Edits to a minibinder against a DNA alkylation repair protein

Target, a DNA alkylation repair protein from Bacillota: MTKRFTGEYAIRPLLKEHPQEVMKVLIDWSKDPNVHVRRLACEGVRIRLPWSEKIYVALDEFEHYAEILTNLKDDPEKFVQKSVGNNLNDLYKDAPEKADFLISEWQKTPTTKAQEWIIKHGRRNQK

Starting design, a 65-residue minibinder: QSPEVRALKRMLKSVVREIRDYAGGLSPEARRVNRAGDRSNDPKHLVRLILRLIAILVYLIDAHQ

The two are predicted to dock like this:
Amino acid sequence: MTKRFTGEYAIRPLLKEHPQEVMKVLIDWSKDPNVHVRRLACEGVRIRLPWSEKIYVALDEFEHYAEILTNLKDDPEKFVQKSVGNNLNDLYKDAPEKADFLISEWQKTPTTKAQEWIIKHGRRNQK
Amino acid sequence: QSPEVRALKRMLKSVVREIRDYAGGLSPEARRVNRAGDRSNDPKHLVRLILRLIAILVYLIDAHQ
Repeated sequence: MTKRFTGEYAIRPLLKEHPQEVMKVLIDWSKDPNVHVRRLACEGVRIRLPWSEKIYVALDEFEHYAEILTNLKDDPEKFVQKSVGNNLNDLYKDAPEKADFLISEWQKTPTTKAQEWIIKHGRRNQK
Repeated sequence: QSPEVRALKRMLKSVVREIRDYAGGLSPEARRVNRAGDRSNDPKHLVRLILRLIAILVYLIDAHQ
């Protein structure tokens, strides 16, 4: 008897109107103990969210965006890892140099199993 | 009902009340009263309240699954 809450779509108009304030909140959400709040932090900011228009706040506010994904690069939950990987996939389509930059920053420390999965998932459409 | 769910429901009621108070401050009557730069009418405050509401709802839905 559960219904999914689709808060990622509710966030996107707010993100467009107040990008810096919302991105700061999403950074806090990326550190939340609740797995669904953490997933919302990265799913809501996706450039290419299914059934939604594209938004480019992730590129306009790339430092905040990179912080969100970096906070989640070692997340233990596959549910979150899938969203981080999909964000990398979005980046590879719209700004591949930024995707490579972010991954290179992560790999300055030993790569975790979560990161391996996320990076493989994010690169799934690359040649 | 768990103490966590009761606390979340109290937080929800409080956030909804704050949003209603903000909306009341946007009425023409409230604007005439609030000419002196009342921070309760800051649009960034409303955005933060809406995001807090969304987070509380996520926690409540999660607690009922």

The site centred on a hydrophobic patch formed by target Phe5, Leu14, Val22, Val25, Trp29 and Val37, against which the binder laid its third helix. Target Glu17, His18 and Glu21 made one polar edge, and Asp32, Asn34 and His36 the other. All structures and effects on binding were computed, and none was measured.

1. The first design had arginine in place of binder His45, which had no stable target contact, and threonine in place of Val47, which rested against target His18. Predicted binding was improved, and this became the running best. Thr47 hydrogen-bonded to target His18 and touched Leu14, while Arg45 stayed off the target. A small polar side chain may suit this edge, although neither edit was tested alone.

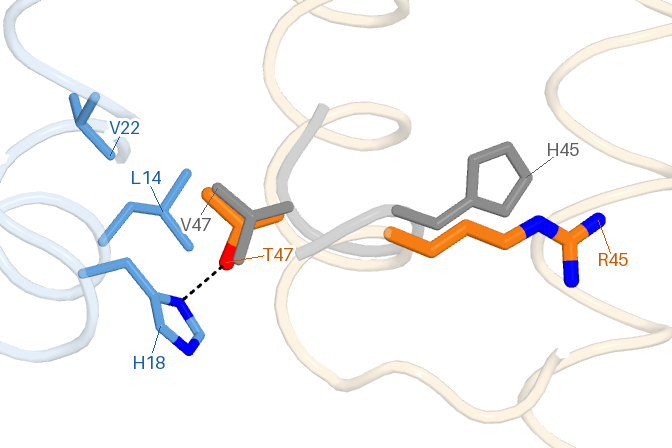
Threonine in place of binder Val47 and arginine in place of His45, with target Leu14, His18 and Val22 (old side chains gray, new ones orange, target residues blue). Only one of the repeated predictions is pictured each time, with dashes for its possible hydrogen bonds; the discussion ignores those that don't recur across predictions.

2. Aspartate was put in place of binder Ala55, which lay against target Trp29. The edit was predicted to weaken binding greatly and was dropped. No reliable pose emerged, but a carboxylate was probably ill suited to a spot beside an indole ring and near the negative charge of target Asp32.

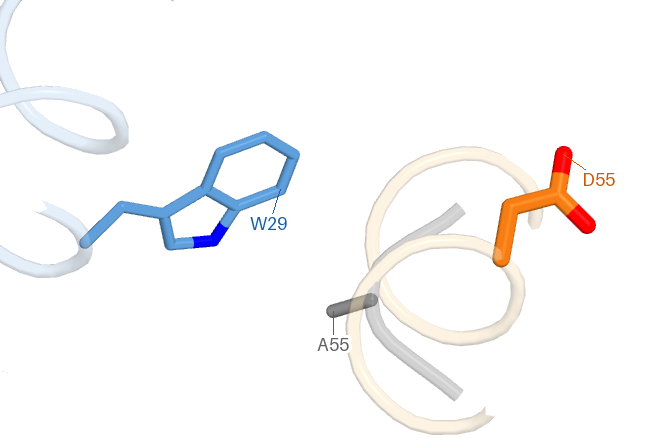
Aspartate in place of binder Ala55, overlaid on the earlier pose, with target Trp29.

3. Phenylalanine took the place of binder Tyr59, which hydrogen-bonded to target Asp32 and contacted Asn34 and Val37. Predicted binding was sharply reduced, and tyrosine stayed. The binder could not be placed with confidence. Because only a hydroxyl had been removed, its bond to target Asp32 was likely an important anchor.

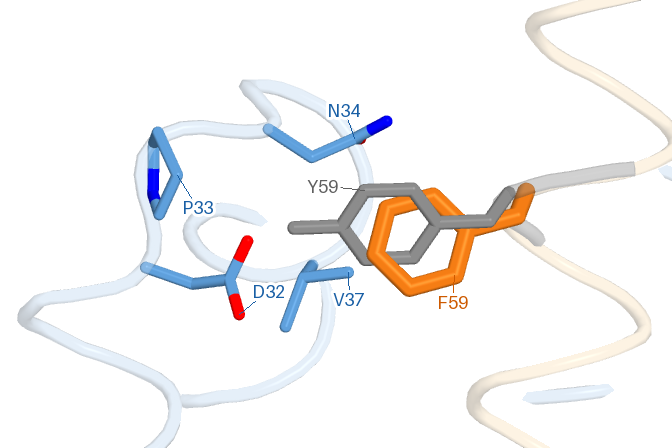
Phenylalanine in place of binder Tyr59, with target Asp32, Pro33, Asn34 and Val37.

4. This design had serine in place of binder Gly25, a loop residue without lasting target contact, and arginine in place of Ala55, which touched target Trp29. The pair was predicted to strengthen binding, and both edits were carried forward. Arg55 kept the contact with target Trp29 and added a salt bridge to Asp32, whereas Ser25 found no partner. Arginine was the likelier contributor, since its aliphatic stem can cover a ring while its tip reaches an acid.

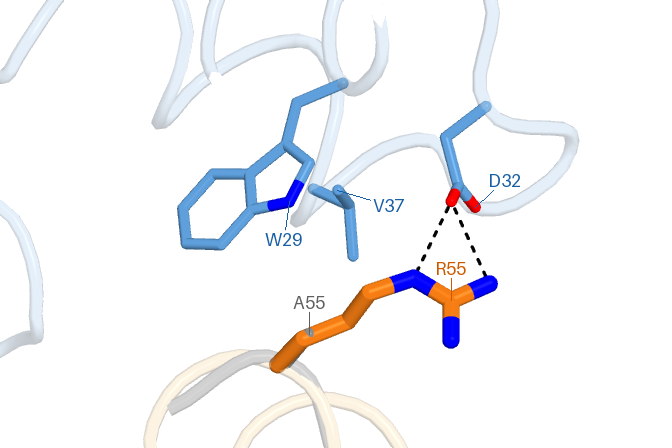
Arginine in place of binder Ala55, with target Trp29, Asp32 and Val37.

5. Alanine was introduced in place of binder Gly37, in the second helix and without a steady target partner. Predicted binding was greatly improved, giving a new running best. Ala37 did not engage the target either, but in the first helix binder Met11 now met target Pro13, and binder Glu4 hydrogen-bonded to target His18, close to the like charge of Glu17. Some third-helix contacts lapsed, including the bond from binder Thr47 to target His18. Alanine favors helices more than glycine does, so it may have acted by steadying the fold.

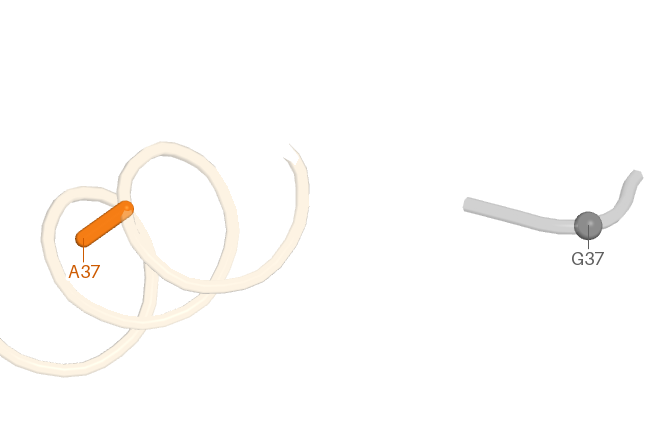
Alanine in place of binder Gly37, with the old binder overlaid on the new pose and no target residue near enough to draw.

6. Glycine stood in place of binder Arg55, which covered target Trp29 and paired with Asp32. Predicted binding was reduced, so arginine was retained. Gly55 only grazed target Trp29 and formed no salt bridge. This single edit supported a role for the arginine side chain, though glycine may also have loosened the helix.

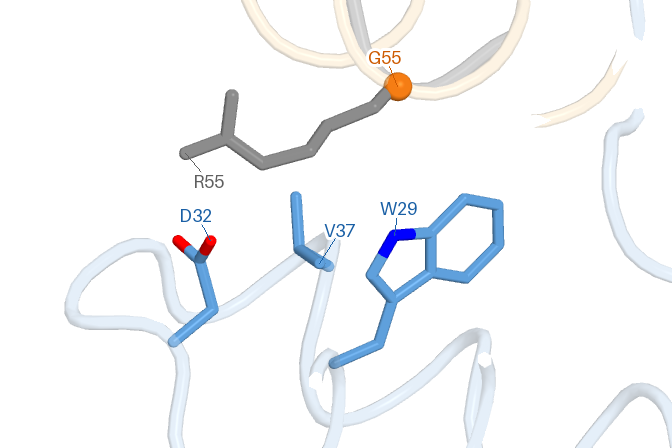
Glycine in place of binder Arg55, with target Trp29, Asp32 and Val37.

7. The binder received tyrosine in place of Leu8, which brushed target Leu14, and phenylalanine in place of Leu57, which lay against target Phe5. Together they were predicted to weaken binding and were set aside. Tyr8 reached target Glu17 and His18, Phe57 met target Lys3 and Thr6 instead of Phe5, and binder Glu4 lost its bond to target His18. Either ring may have displaced a more useful contact.

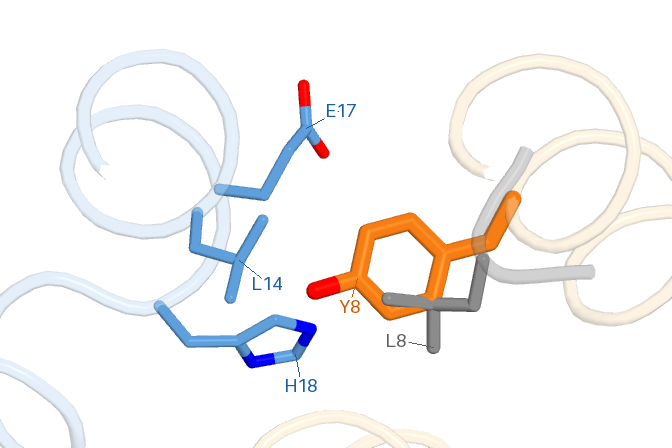
Tyrosine in place of binder Leu8, with target Leu14, Glu17 and His18 and the old binder overlaid on the new pose.

8. Leucine went in place of both binder Glu18, which lightly touched target Phe5, and binder Pro43, which lightly touched target His18. Predicted binding fell steeply, and neither edit was kept. Leu18 had no stable contact, and Leu43 remained marginal. The pose shifted, bringing binder Ile19 and Ile50 onto target Leu14, while binder Glu4 and Met11 lost their hold on target His18 and Pro13. That rearrangement may account for the loss.

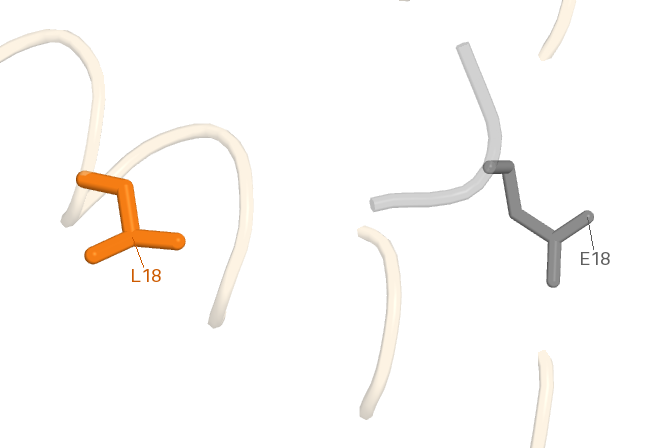
Leucine in place of binder Glu18, with the old binder overlaid on the new pose and no target residue within drawing range.

9. The edits were glutamine in place of binder Tyr22, which had no regular target contact, and asparagine in place of Tyr59, the partner of target Asp32, Asn34 and Val37. Predicted binding was reduced, and the running best stood. Asn59 kept only a hydrogen bond to target Asn34, and binder Asp62 lost its bonds to target Asn34 and His36. Asparagine was probably too short to span the surface that tyrosine had covered.

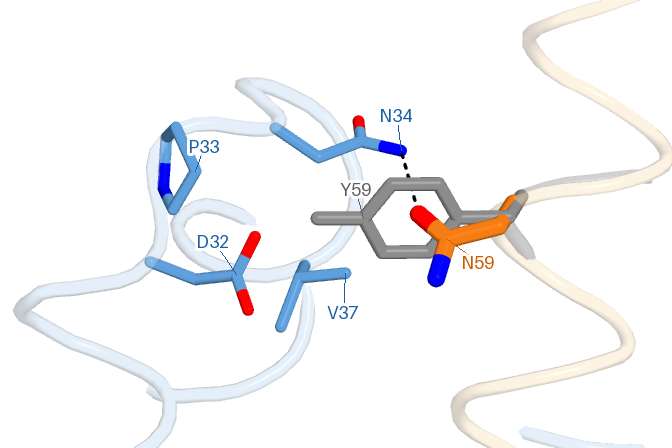
Asparagine in place of binder Tyr59, with target Asp32, Pro33, Asn34 and Val37.

10. Tyrosine in place of binder Glu18, which skimmed target Phe5, was combined with methionine in place of binder Arg48, which formed a salt bridge with target Glu21. Predicted binding was essentially unchanged, and the edits were not adopted. Tyr18 settled against target Phe5, and Met48 against target Glu21 and Val25. The added packing may have offset the lost charge pair.

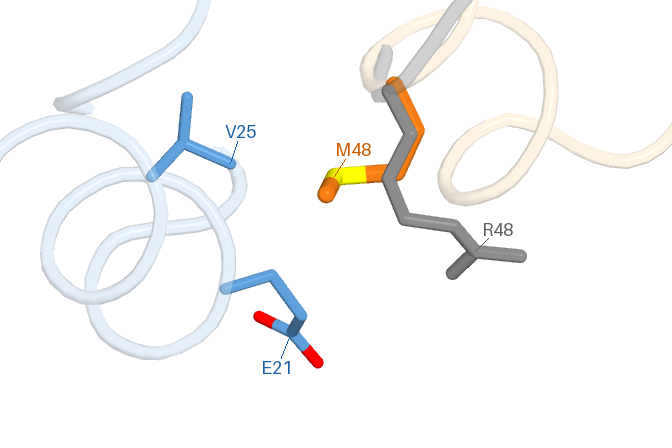
Methionine in place of binder Arg48, with target Glu21 and Val25.

11. Asparagine was tested alone in place of binder Tyr59, which contacted target Asp32, Asn34 and Val37. It was predicted to weaken binding and was discarded. Asn59 again bonded only to target Asn34, at the apparent expense of binder Asp62, and a new salt bridge from binder Arg55 to target Asp28 did not compensate. This edit could therefore explain the loss in design 9. Its remaining polar link may be why it cost less than phenylalanine.

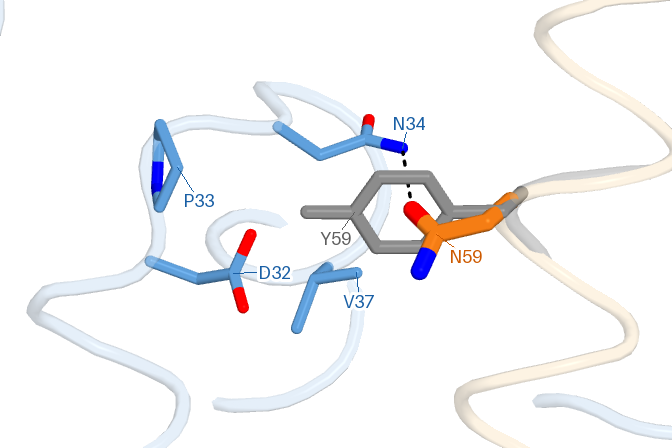
Asparagine alone in place of binder Tyr59, with target Asp32, Pro33, Asn34 and Val37.

12. Leucine was put in place of binder Tyr22, a first-helix residue with no persistent target contact. Predicted binding stayed about level, and the running best was retained. Leu22 likewise had no partner, suggesting a tolerant position. Binder Ile54 lost its contact with target Phe5, and binder Asp62 its bond to target His36, without evident cost.

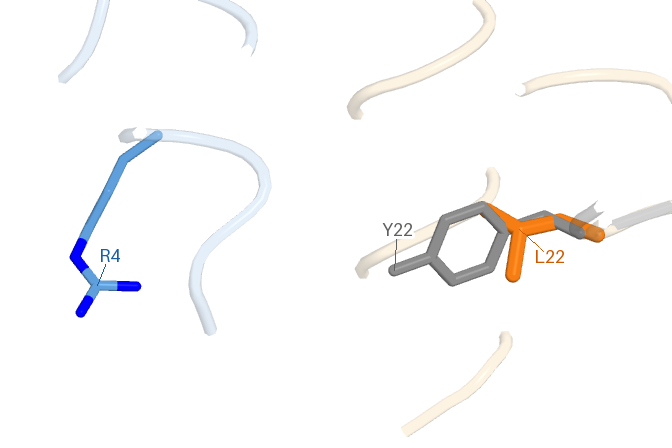
Leucine in place of binder Tyr22, with target Arg4.

13. This design carried proline in place of binder Ile54, which sat against target Phe5 and Trp29. A large reduction in predicted binding ruled it out. Pro54 touched target Gly7 and Trp29, but binder Leu51 lost target Trp29 and binder Leu57 lost target Phe5. Lacking a backbone amide hydrogen, proline probably distorted the main binding helix.

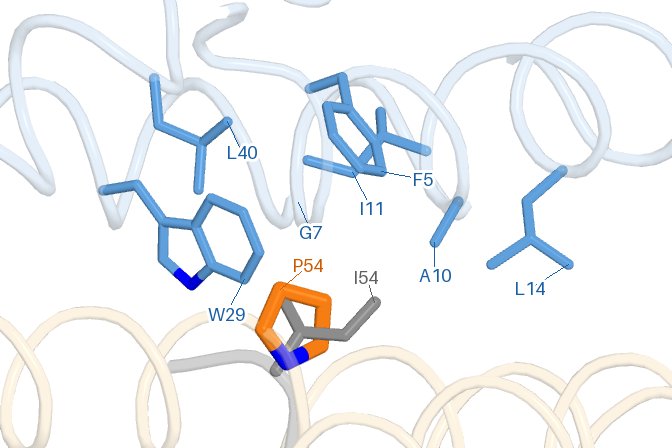
Proline in place of binder Ile54, with target residues including Phe5, Gly7, Leu14 and Trp29.

14. Serine took the place of binder Lys44, which grazed target His18 and Glu21, and tyrosine the place of binder Arg55, which engaged target Trp29 and Asp32. The combination was predicted to weaken binding severely and was not kept. Ser44 hydrogen-bonded to target Glu21, and Tyr55 bonded to target Asp32 while covering Trp29 and Val37. These contacts did not explain the loss. Possible causes were the missing salt bridge and the lapsed contacts of binder Glu4 and Met11 with target His18 and Pro13.

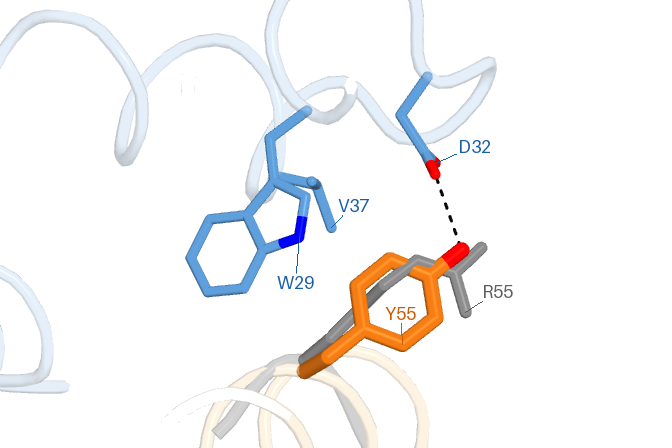
Tyrosine in place of binder Arg55, with target Trp29, Asp32 and Val37.

15. The binder was given lysine in place of Leu8 and aspartate in place of Thr47, both of which touched target Leu14, the former only faintly. Predicted binding was reduced, and both edits were dropped. Lys8 paired with target Glu17 and Asp47 hydrogen-bonded to target His18, but binder Arg48 lost its salt bridge to target Glu21. An extra carboxylate near this acidic edge may have outweighed the gains.

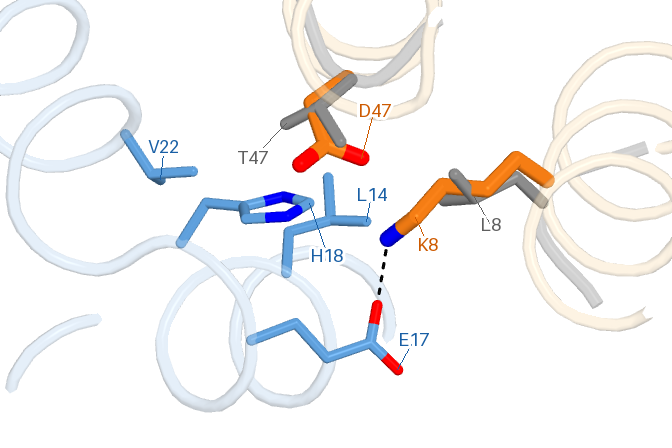
Aspartate in place of binder Thr47 and lysine in place of Leu8, with target Leu14, Glu17, His18 and Val22.

16. Glutamine went in place of binder Glu18 and histidine in place of Ile50, which had only glancing contacts with target Phe5 and Leu14, respectively. Predicted binding hardly moved, leaving the running best as it was. Gln18 still only brushed target Phe5, while His50 rested more fully on target Leu14. This peripheral packing apparently brought little net benefit.

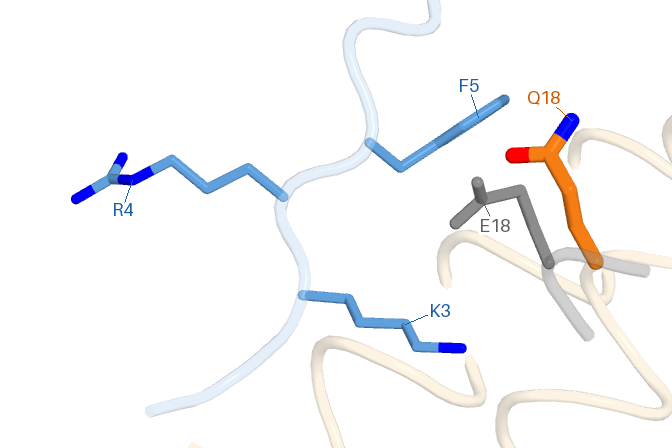
Glutamine in place of binder Glu18, with target Lys3, Arg4 and Phe5.

Design 5 was the best overall, differing from the start by Ser25, Ala37, Arg45, Thr47 and Arg55. Its interface was modelled with confidence, and its predicted binding was greatly improved over the starting design.

Final sequence: QSPEVRALKRMLKSVVREIRDYAGSLSPEARRVNRAADRSNDPKRLTRLILRLIRILVYLIDAHQ

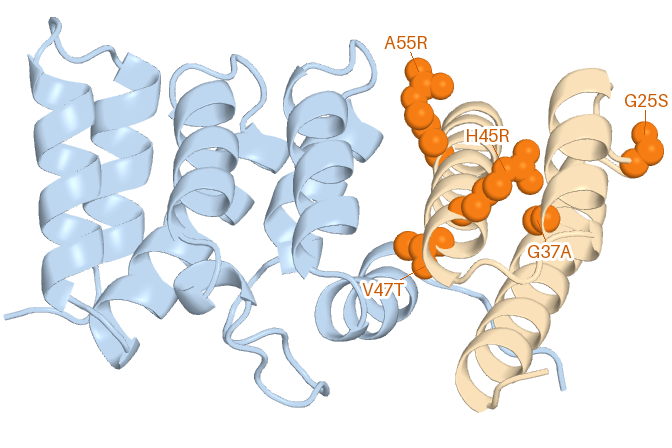
The whole final complex, with the target pale blue, the binder pale orange and side chains that differ from the start as orange spheres.

The predictions favored an unbroken third helix with aliphatic side chains over the target's hydrophobic patch. Binder Leu51 covered target Leu14, Val22, Val25 and Trp29, and binder Ile54, Leu57 and Val58 extended this face across target Phe5, Trp29, His36 and Val37, although positions 51 and 58 were never varied. The clearest preferences surrounded target Asp32, which was best served by a long, positive arginine at binder position 55 and a hydroxyl-bearing tyrosine at 59. Binder Asp62 added hydrogen bonds to target Asn34 and His36. At the opposite edge, binder Thr47 met target Leu14 and binder Arg48 paired with target Glu21, though methionine was tolerated at 48 alongside binder Tyr18.

Away from the interface, the predictions favored alanine over glycine at binder position 37. They argued against aspartate or glycine at 55, phenylalanine or asparagine at 59, and proline at 54, and more tentatively against paired edits that disturbed the first-helix contacts of binder Glu4 and Met11.